User: The target is the nascent polypeptide-associated complex protein from Nitrososphaerota: MMYPGNRNYRRMAGRMGMDMKEIPEVTEVVIRTADRELVITKPVVNEVESKENTTFVVVADGYEEREVEKPQFSEDDVDIVCLKTGVDRDRAVAALTECEGEVATAIVRLASG

The starting design is a 63-residue minibinder: PPPPPSEMSAEELAALLDRILEELERMEAAGPDSEEGRRAMRALHLYYAIVLSVYKAVVRRMQ

The two are predicted to dock like this:
């Protein structure tokens, strides 16, 4: 059952530089923060695009929350940092810890100083 | 004040959509010539989209 006024709305929105469309067949929406994920299943999702921003409207019965585990680094990661920078293992471990396991970032940080 | 869209029936949501569309048509015909007026019109467009999203969800559950 479709609401009959939608075509007129789309014409007006288009003249204002706004575009609304449903994103079909969405199975879930995940909102990831630094320490958790909100998992929304069976949502109805509409996207509204404008000159200023994009807005997503998500309608669902609720969501599940779970924690996001941060990546760790391996001995192989430490070996790579040591090889590329020439620093000892302790310094490589410290840099990787500060960079949350991001090998390339740790290498760049150690190379710059 | 009217109930929030989450508390409305499909019929009530359809009626609300009609009222919002009528107001949007009036605002477009008047042609806002200030930034405040244009912002208000964009906000009403977004409100329409939200109400329509709720309407679609309600109708989908009835099926």
């Amino acid at each position: 059952m479709m609401y009959p006024g939608n075509r007129n709305y789309r014409r007006m929105a288009g003249r204002m530089g706004m575009d609304m469309k449903e994103i079909p067949e969405v199975t879930e929406v995940v909102i990831r923060t630094a320490d958790r994920e909100l998992v929304i299943t069976k949502p109805v999702v509409n996207e509204v695009e404008s000159k200023e921003n994009t807005t997503f409207v998500v309608v669902a019965d609720g969501y599940e929350e779970r924690e996001v585990e941060k990546p760790q680094f391996s001995e192989d990661d430490v070996d790579i940092v040591c090889l590329k920078t020439g620093v000892d293992r302790d310094r490589a471990v410290a840099a990787l810890t500060e960079c949350e396991g991001e090998v390339a970032t740790a290498i760049v940080r150690l190379a710059s100083g | 004040p009217p109930p929030p869209p989450s508390e409305m029936s499909a019929e009530e949501l359809a009626a609300l959509l009609d009222r919002i569309l009528e107001e949007l048509e009036r605002m477009e015909a008047a042609g806002p010539d200030s930034e405040e007026g244009r912002r208000a019109m964009r906000a009403l467009h977004l409100y329409y989209a939200i109400v329509l999203s709720v309407y679609k969800a309600v109708v989908r559950r009835m099926q």

Where do they meet?

Advisor: The binder's first helix lies against target Tyr3 and a helix bearing Tyr9, Met12 and Arg15. Its second helix shares that surface, crosses target Met16, Met18 and Met20, and continues over strands carrying Asn46, Val57 and Val59, near the acidic Glu22 and Asp61. All structures and binding outcomes here are computed, not measured. Each candidate modifies the baseline, the best design so far, and replaces it only if predicted to bind better.

User: Is binding gained or reduced with His45Tyr?

Advisor: His45, on the second helix, hydrogen-bonds to target Tyr9 and touches Met12, Ala13, Met16 and Met18. Predicted binding is about unchanged, so histidine stays. Tyrosine reaches target Val48 but gives up Met12 and the hydrogen bonds, which may be an even trade.

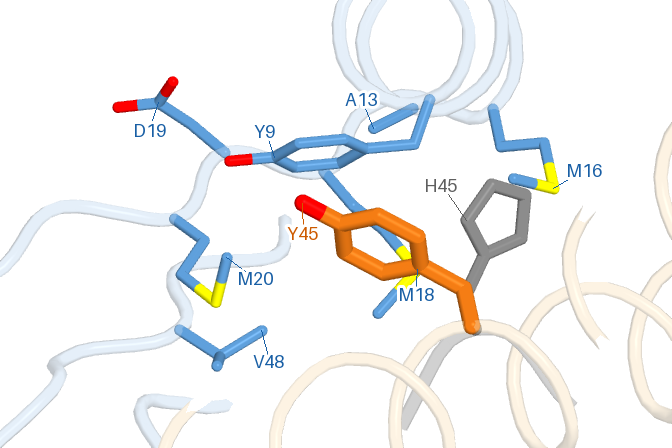
His45Tyr, with the old side chain gray, the new one orange, and target residues including Tyr9, Met18 and Val48 blue. These views use one predicted model apiece and draw its polar contacts as dashes; the text goes by what most predictions agree on, which may be fewer bonds.

User: Do Leu17Thr, Glu25Val and Met41Phe together reduce affinity?

Advisor: On the first helix, Leu17 touches target Tyr3 and Glu25 target Met12; on the second, Met41 meets target Met16. Yes, predicted affinity decreases. No reliable bound arrangement emerges, so contacts cannot show which change is responsible.

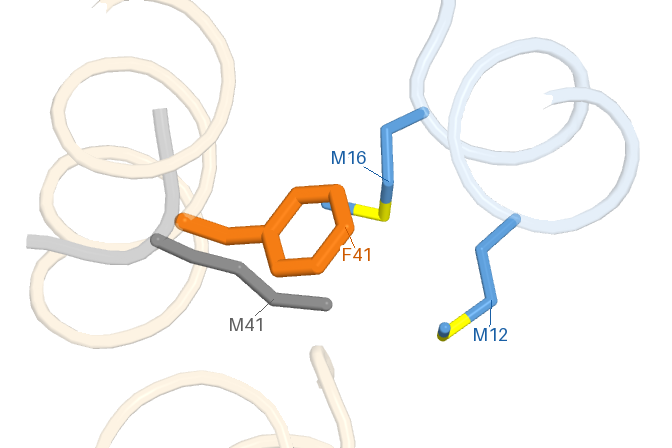
Met41Phe beside target Met12 and Met16.

User: Relative to the baseline, is Arg42Ala a tighter or a looser binder?

Advisor: Arg42, on the second helix, rests against target Met18 and forms a salt bridge with Glu52. Predicted affinity roughly matches the baseline, so arginine stays. Alanine makes no lasting contact, suggesting that those interactions contribute little.

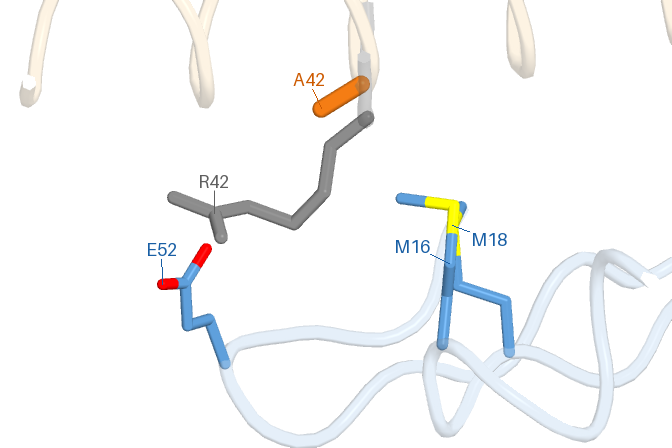
Arg42Ala with target Met16, Met18 and Glu52.

User: If Leu17Val, Tyr48Met and Arg61Tyr were made, would binding suffer?

Advisor: Binder Leu17 and Tyr48 flank target Tyr3, with Tyr48 also touching target Tyr9, while Arg61 pairs with target Asp61. Yes, binding is expected to suffer. The candidate's placement is uncertain. It may lose aromatic packing and a salt bridge, but the effects cannot be separated.

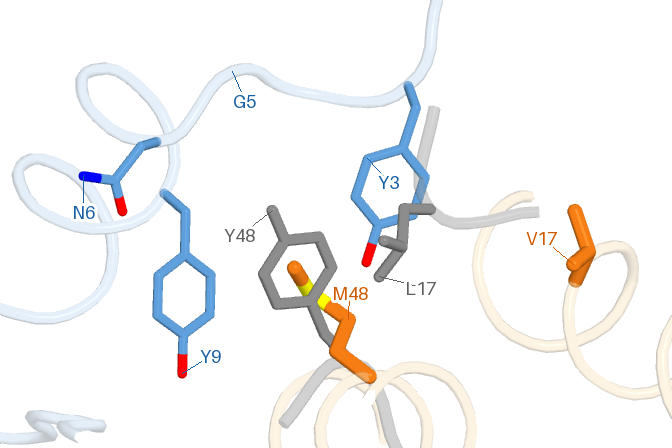
Tyr48Met and Leu17Val near target Tyr3 and Tyr9.

User: Is binding gained or reduced with Leu46Met?

Advisor: Leu46, midway along the second helix, touches target Thr55. Modelled binding is essentially unchanged, and leucine stays. Methionine keeps that contact and adds target Val48, so either greasy side chain seems adequate.

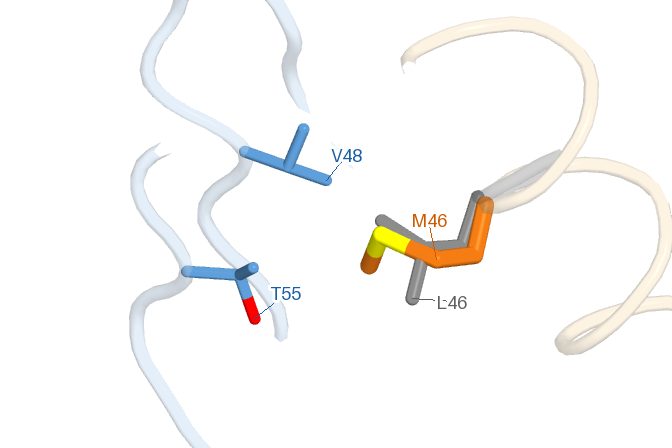
Leu46Met beside target Val48 and Thr55.

User: Does Ala57Phe reduce affinity?

Advisor: Ala57, late in the second helix, touches only target Val59. No, predicted affinity increases, and Phe57 enters the baseline. The ring spreads across target Val44, Val59, Ala60 and Asp61. Covering surface that a methyl group cannot reach probably outweighs the loss of binder Lys56's hydrogen bond to target Asn46.

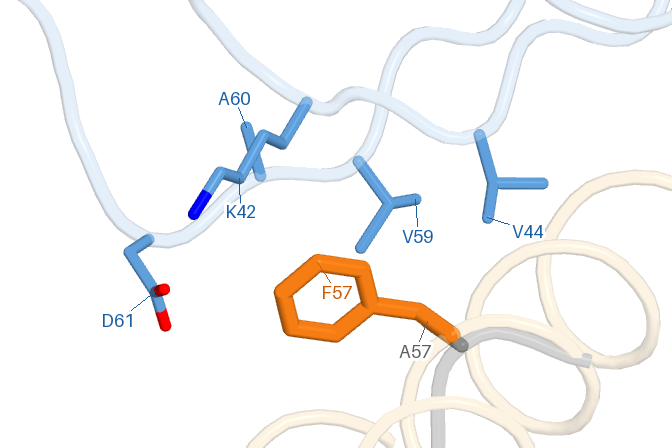
Ala57Phe with target Val44, Val59, Ala60 and Asp61.

User: Is Ser53Thr tighter or looser than this baseline?

Advisor: Ser53, one turn before Phe57, hydrogen-bonds to target Asn46 and touches Val57. The prediction is tighter, so Thr53 is carried forward. Threonine keeps both interactions and adds target Val44 and Val59. Its extra methyl group likely suits the valines while its hydroxyl still serves the asparagine.

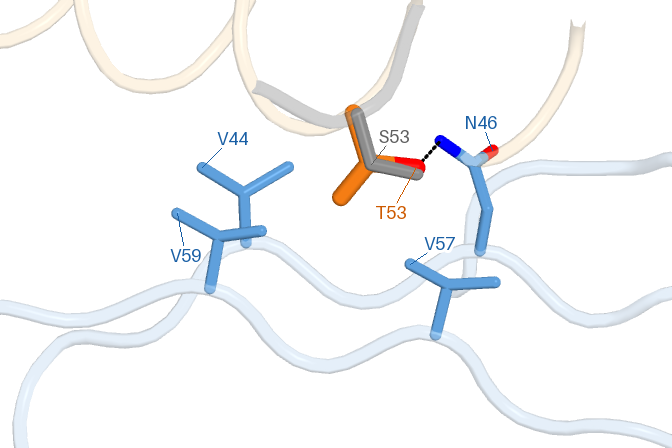
Ser53Thr among target Val44, Asn46, Val57 and Val59.

User: Would binding suffer with Phe57Gln?

Advisor: Phe57 covers target Val44 and the stretch from Val59 to Asp61. Yes, predicted binding suffers greatly, so phenylalanine stays. Glutamine still touches both valines and hydrogen-bonds to target Asp61, and binder Arg60 gains a hydrogen bond to the backbone of target Pro43. These polar links apparently cannot replace a broad hydrophobic ring.

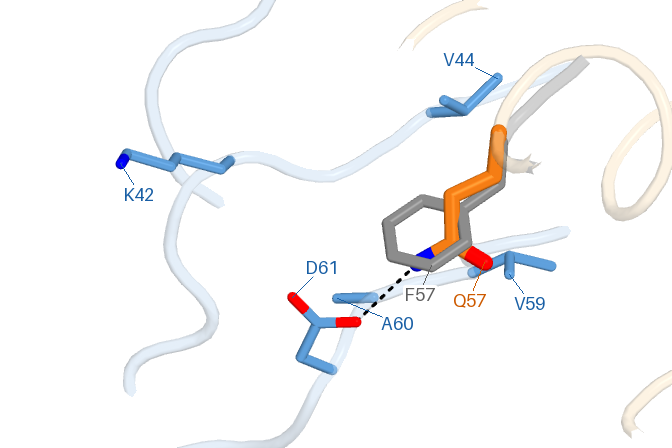
Phe57Gln with target Val44, Val59, Ala60 and Asp61.

User: Is binding gained or reduced with Ala49Asp?

Advisor: Ala49, in the middle of the second helix, sits against target Met20. Binding is sharply reduced in the prediction. Aspartate hydrogen-bonds to target Tyr9 but lies against Met20 and Val48. Stripping water from a charge among such greasy neighbours probably costs more than one hydrogen bond repays.

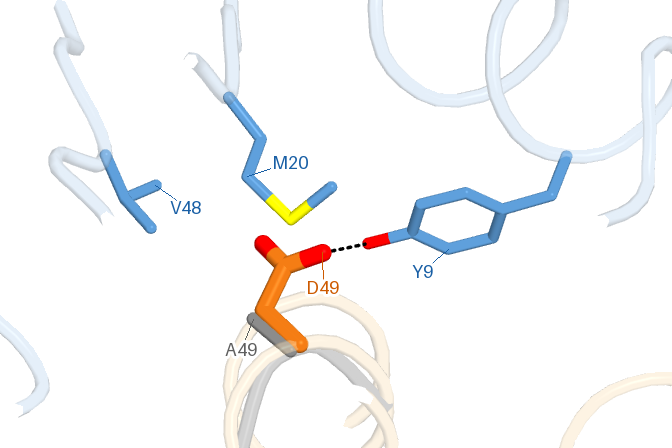
Ala49Asp beside target Tyr9, Met20 and Val48.

User: Do Leu24Val, Met41Phe and Leu46Lys reduce affinity?

Advisor: Leu24, on the first helix, touches target Tyr9 and Met12, while binder Met41 and Leu46 meet target Met16 and Thr55, respectively. Yes, computed affinity falls steeply, with no dependable picture of the complex. A shorter side chain, a rigid ring or a new charge could each disturb the hydrophobic face.

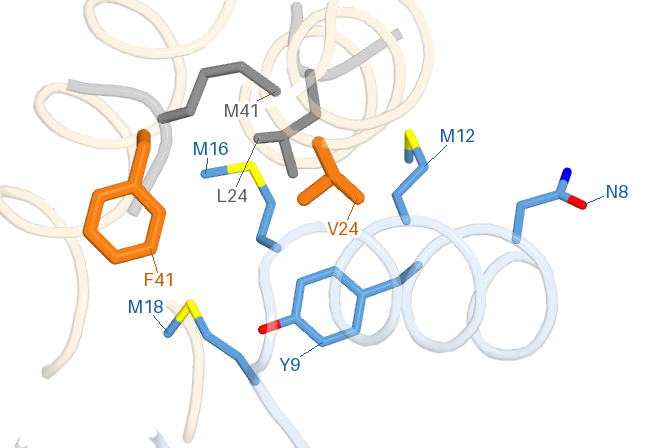
Met41Phe and Leu24Val, overlaid on the baseline's pose, near target Tyr9, Met12 and Met16.

User: Does His45Leu make a tighter or a looser binder?

Advisor: His45 is surrounded by target Tyr9, Met12, Ala13, Met16 and Met18. The candidate is predicted to be tighter and becomes the baseline. Leucine keeps those neighbours, and its backbone still hydrogen-bonds to Tyr9. Binder Leu21, Arg38 and Met41 gain contacts with target Asn6, Met16 and Met12, respectively. This methionine-rich pocket seems to prefer an aliphatic side chain to the more polar rings of histidine and tyrosine.

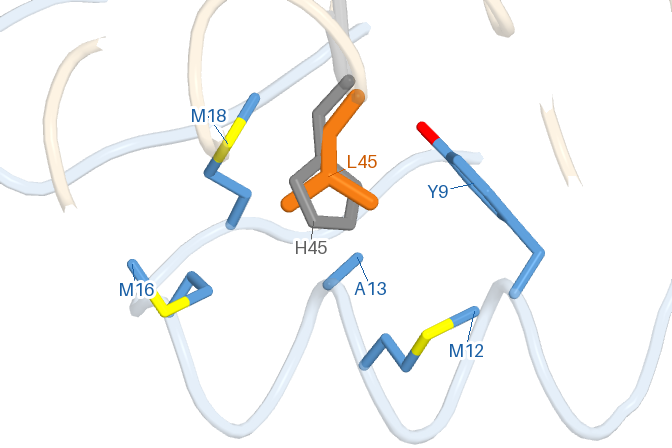
His45Leu among target Tyr9, Met12, Ala13, Met16 and Met18.

User: If Arg60Asp were made, would binding suffer?

Advisor: Arg60, near the binder's end, only grazes target Val44 in this baseline. Yes, binding is predicted to suffer badly, and the model cannot place the binder with confidence. That faint contact doesn't explain the loss. Arg60 pairs with target Glu22 in the starting design, though, so repulsion between acids is plausible.

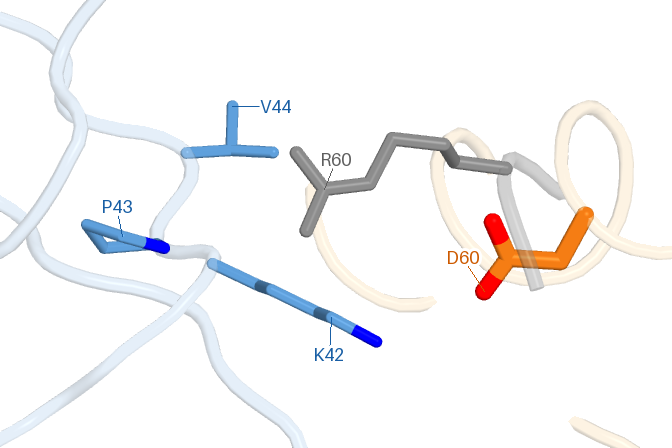
Arg60Asp near target Lys42, Pro43 and Val44.

User: Is binding gained or reduced with Arg38Lys, Leu45Lys and Ala49Leu?

Advisor: Along the second helix, Arg38 touches target Met16, Leu45 fills the methionine-rich pocket, and Ala49 faces target Met20. Predicted binding is greatly reduced, leaving no trustworthy arrangement to inspect. Charge in the pocket or crowding at position 49 could be responsible, but neither is tested alone.

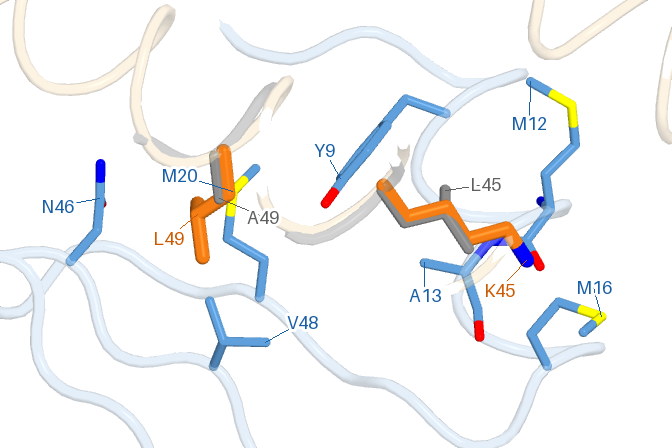
Leu45Lys and Ala49Leu, overlaid on the baseline's pose, near target Tyr9, Met12, Met16 and Met20.

User: Do Glu28Lys, Leu45Lys and Tyr55Trp reduce affinity?

Advisor: Binder Glu28 forms salt bridges with target Arg11 and Arg15. Binder Leu45 occupies the pocket, and Tyr55 hydrogen-bonds to the backbone of target Met1 while touching Met2 and Tyr3. Yes, modelled affinity drops steeply. The binder shifts: Lys28 meets target Met16 and the Arg15 backbone, Lys45 retains only target Met18, and Trp55 just brushes target Asn6. First-helix contacts with target Tyr3 are also lost. Lysine probably suits neither the arginines nor the pocket, though the changes' shares are unknown.

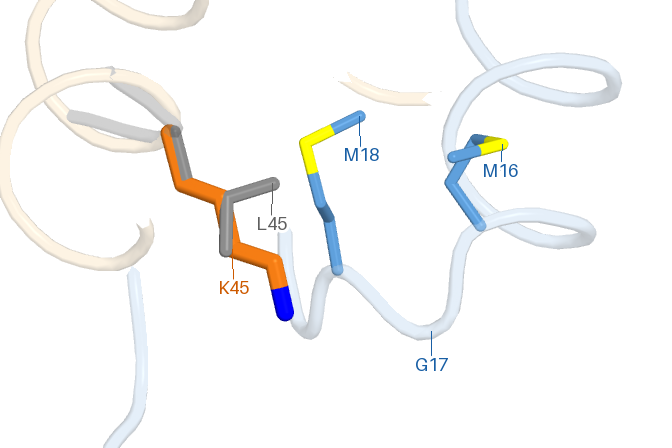
Leu45Lys near target Met16, Gly17 and Met18, with the old binder overlaid on the new pose.

User: Is a candidate with Asp18Asn, Leu46Ser and Lys56Ala tighter or looser?

Advisor: In the binder, Asp18 hydrogen-bonds to target Tyr3, Leu46 touches target Val48 and Thr55, and Lys56 pairs with target Glu22 while touching Val44. It is predicted to be much looser, and how it would dock is unclear. Shrinking two side chains that face the strands may remove useful packing, but no single change can be blamed.

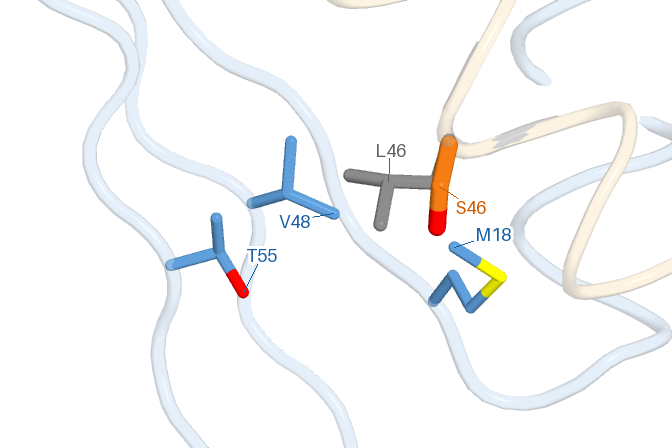
Leu46Ser, overlaid on the baseline's pose, with target Met18, Val48 and Thr55.

User: Would binding suffer with Pro3Lys, Ala14Glu and Lys56Gln?

Advisor: Pro3, in the binder's opening loop, has no stable target contact. Ala14 touches target Tyr3, and Lys56 meets target Glu22 and Val44. No, predicted binding improves, and all three enter the baseline. Lys3 remains uninvolved, while Glu14 still touches target Tyr3, which binder Asp18 now engages more fully. Gln56 trades the salt bridge for a hydrogen bond to target Asn46. Either region could supply the gain.

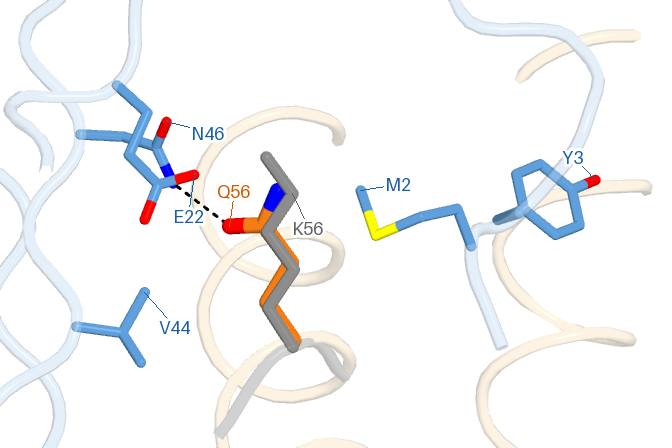
Lys56Gln with target Glu22, Val44 and Asn46.

User: Is binding gained or reduced with Thr53Leu?

Advisor: Thr53 hydrogen-bonds to target Asn46 amid Val44, Val57 and Val59. Predicted binding is reduced, so threonine stays. Leucine reaches target Met20 but loses the hydrogen bond, Val44 and Val59, and some first-helix contacts go too. This spot seems to favor a compact side chain with a hydroxyl over greater hydrophobic bulk.

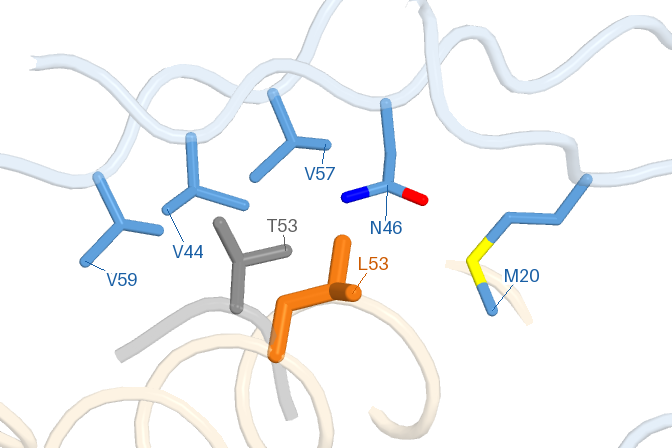
Thr53Leu among target Met20, Val44, Asn46, Val57 and Val59.

User: Does Leu21Ala reduce affinity?

Advisor: Leu21, on the first helix, lies against target Gly5 and Tyr9. No, computed affinity seems steady, and the baseline stands. Alanine touches target Asn6 instead. New hydrogen bonds, from binder Glu25 and Tyr48 to target Asn6 and from binder Tyr55 to target Tyr3, may offset the lost packing.

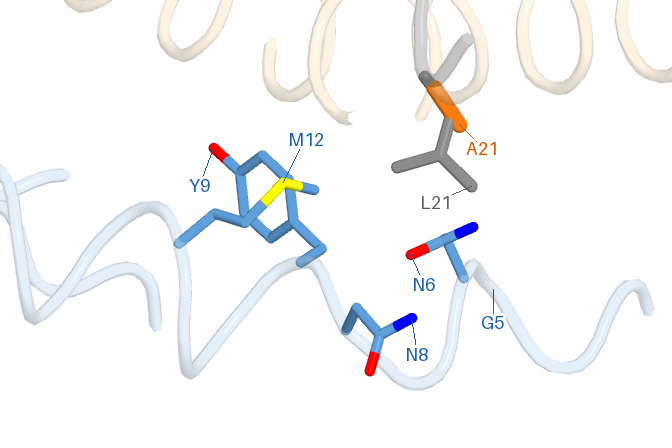
Leu21Ala near target Gly5, Asn6 and Tyr9.

User: With Thr53Ser, Gln56Arg and Phe57Ala, is the binder tighter or looser?

Advisor: Binder Thr53 and Gln56 both hydrogen-bond to target Asn46 and, with Phe57, cover the target's strand valines. The prediction is looser, so none is kept. Both hydrogen bonds survive, and Arg56 takes over binder Arg60's salt bridge to target Glu22. However, Ser53 loses target Val44 and Val59, and Ala57 loses target Ala60 and Asp61. Thinner packing is the likely cause, consistent with the earlier single changes at 53 and 57.

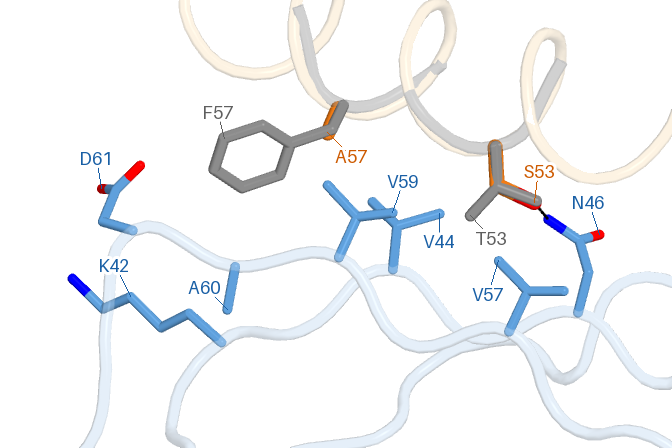
Thr53Ser and Phe57Ala with target Val44, Asn46, Val59 and Asp61.

User: Which design comes out best overall?

Advisor: It carries Pro3Lys, Ala14Glu, His45Leu, Ser53Thr, Lys56Gln and Ala57Phe, and is predicted to bind far better than the start, with a confidently modelled interface: PPKPPSEMSAEELEALLDRILEELERMEAAGPDSEEGRRAMRALLLYYAIVLTVYQFVVRRMQ

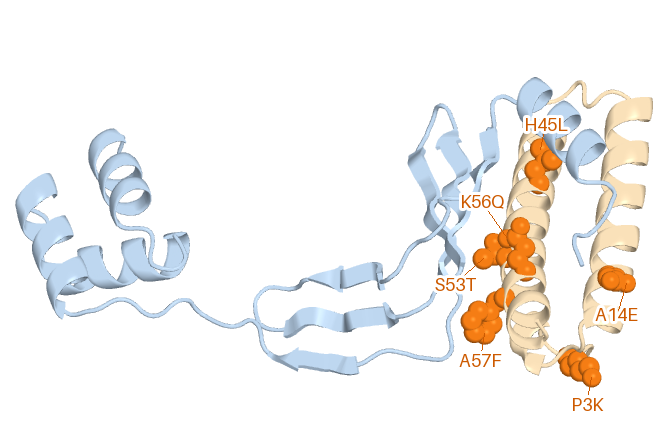
The final complex, with the target pale blue, the binder pale orange and side chains that differ from the start as orange spheres.

User: What does this target want from a binder?

Advisor: The predictions favor a second helix fitted closely to the target's hydrophobic patches. The clearest preferences are aliphatic leucine at 45 for the methionine-rich pocket, compact threonine at 53 to reach both target Asn46 and the valines, and aromatic phenylalanine at 57 over target Val44 and Val59. They also favor keeping alanine at 49, leucine or methionine at 46, and arginine at 60 near target Glu22.

Glutamine at 56, first-helix packing around target Tyr3, and binder Glu28 opposite the target's arginines are supported only by combined changes. Binder positions 21 and 42 tolerate alanine.

The predictions argue against aspartate at 49 or 60, glutamine at 57, leucine at 53 and, less certainly, lysine at 45. On these hydrophobic patches, an added hydrogen bond does not appear to make up for a buried charge or a lost ring.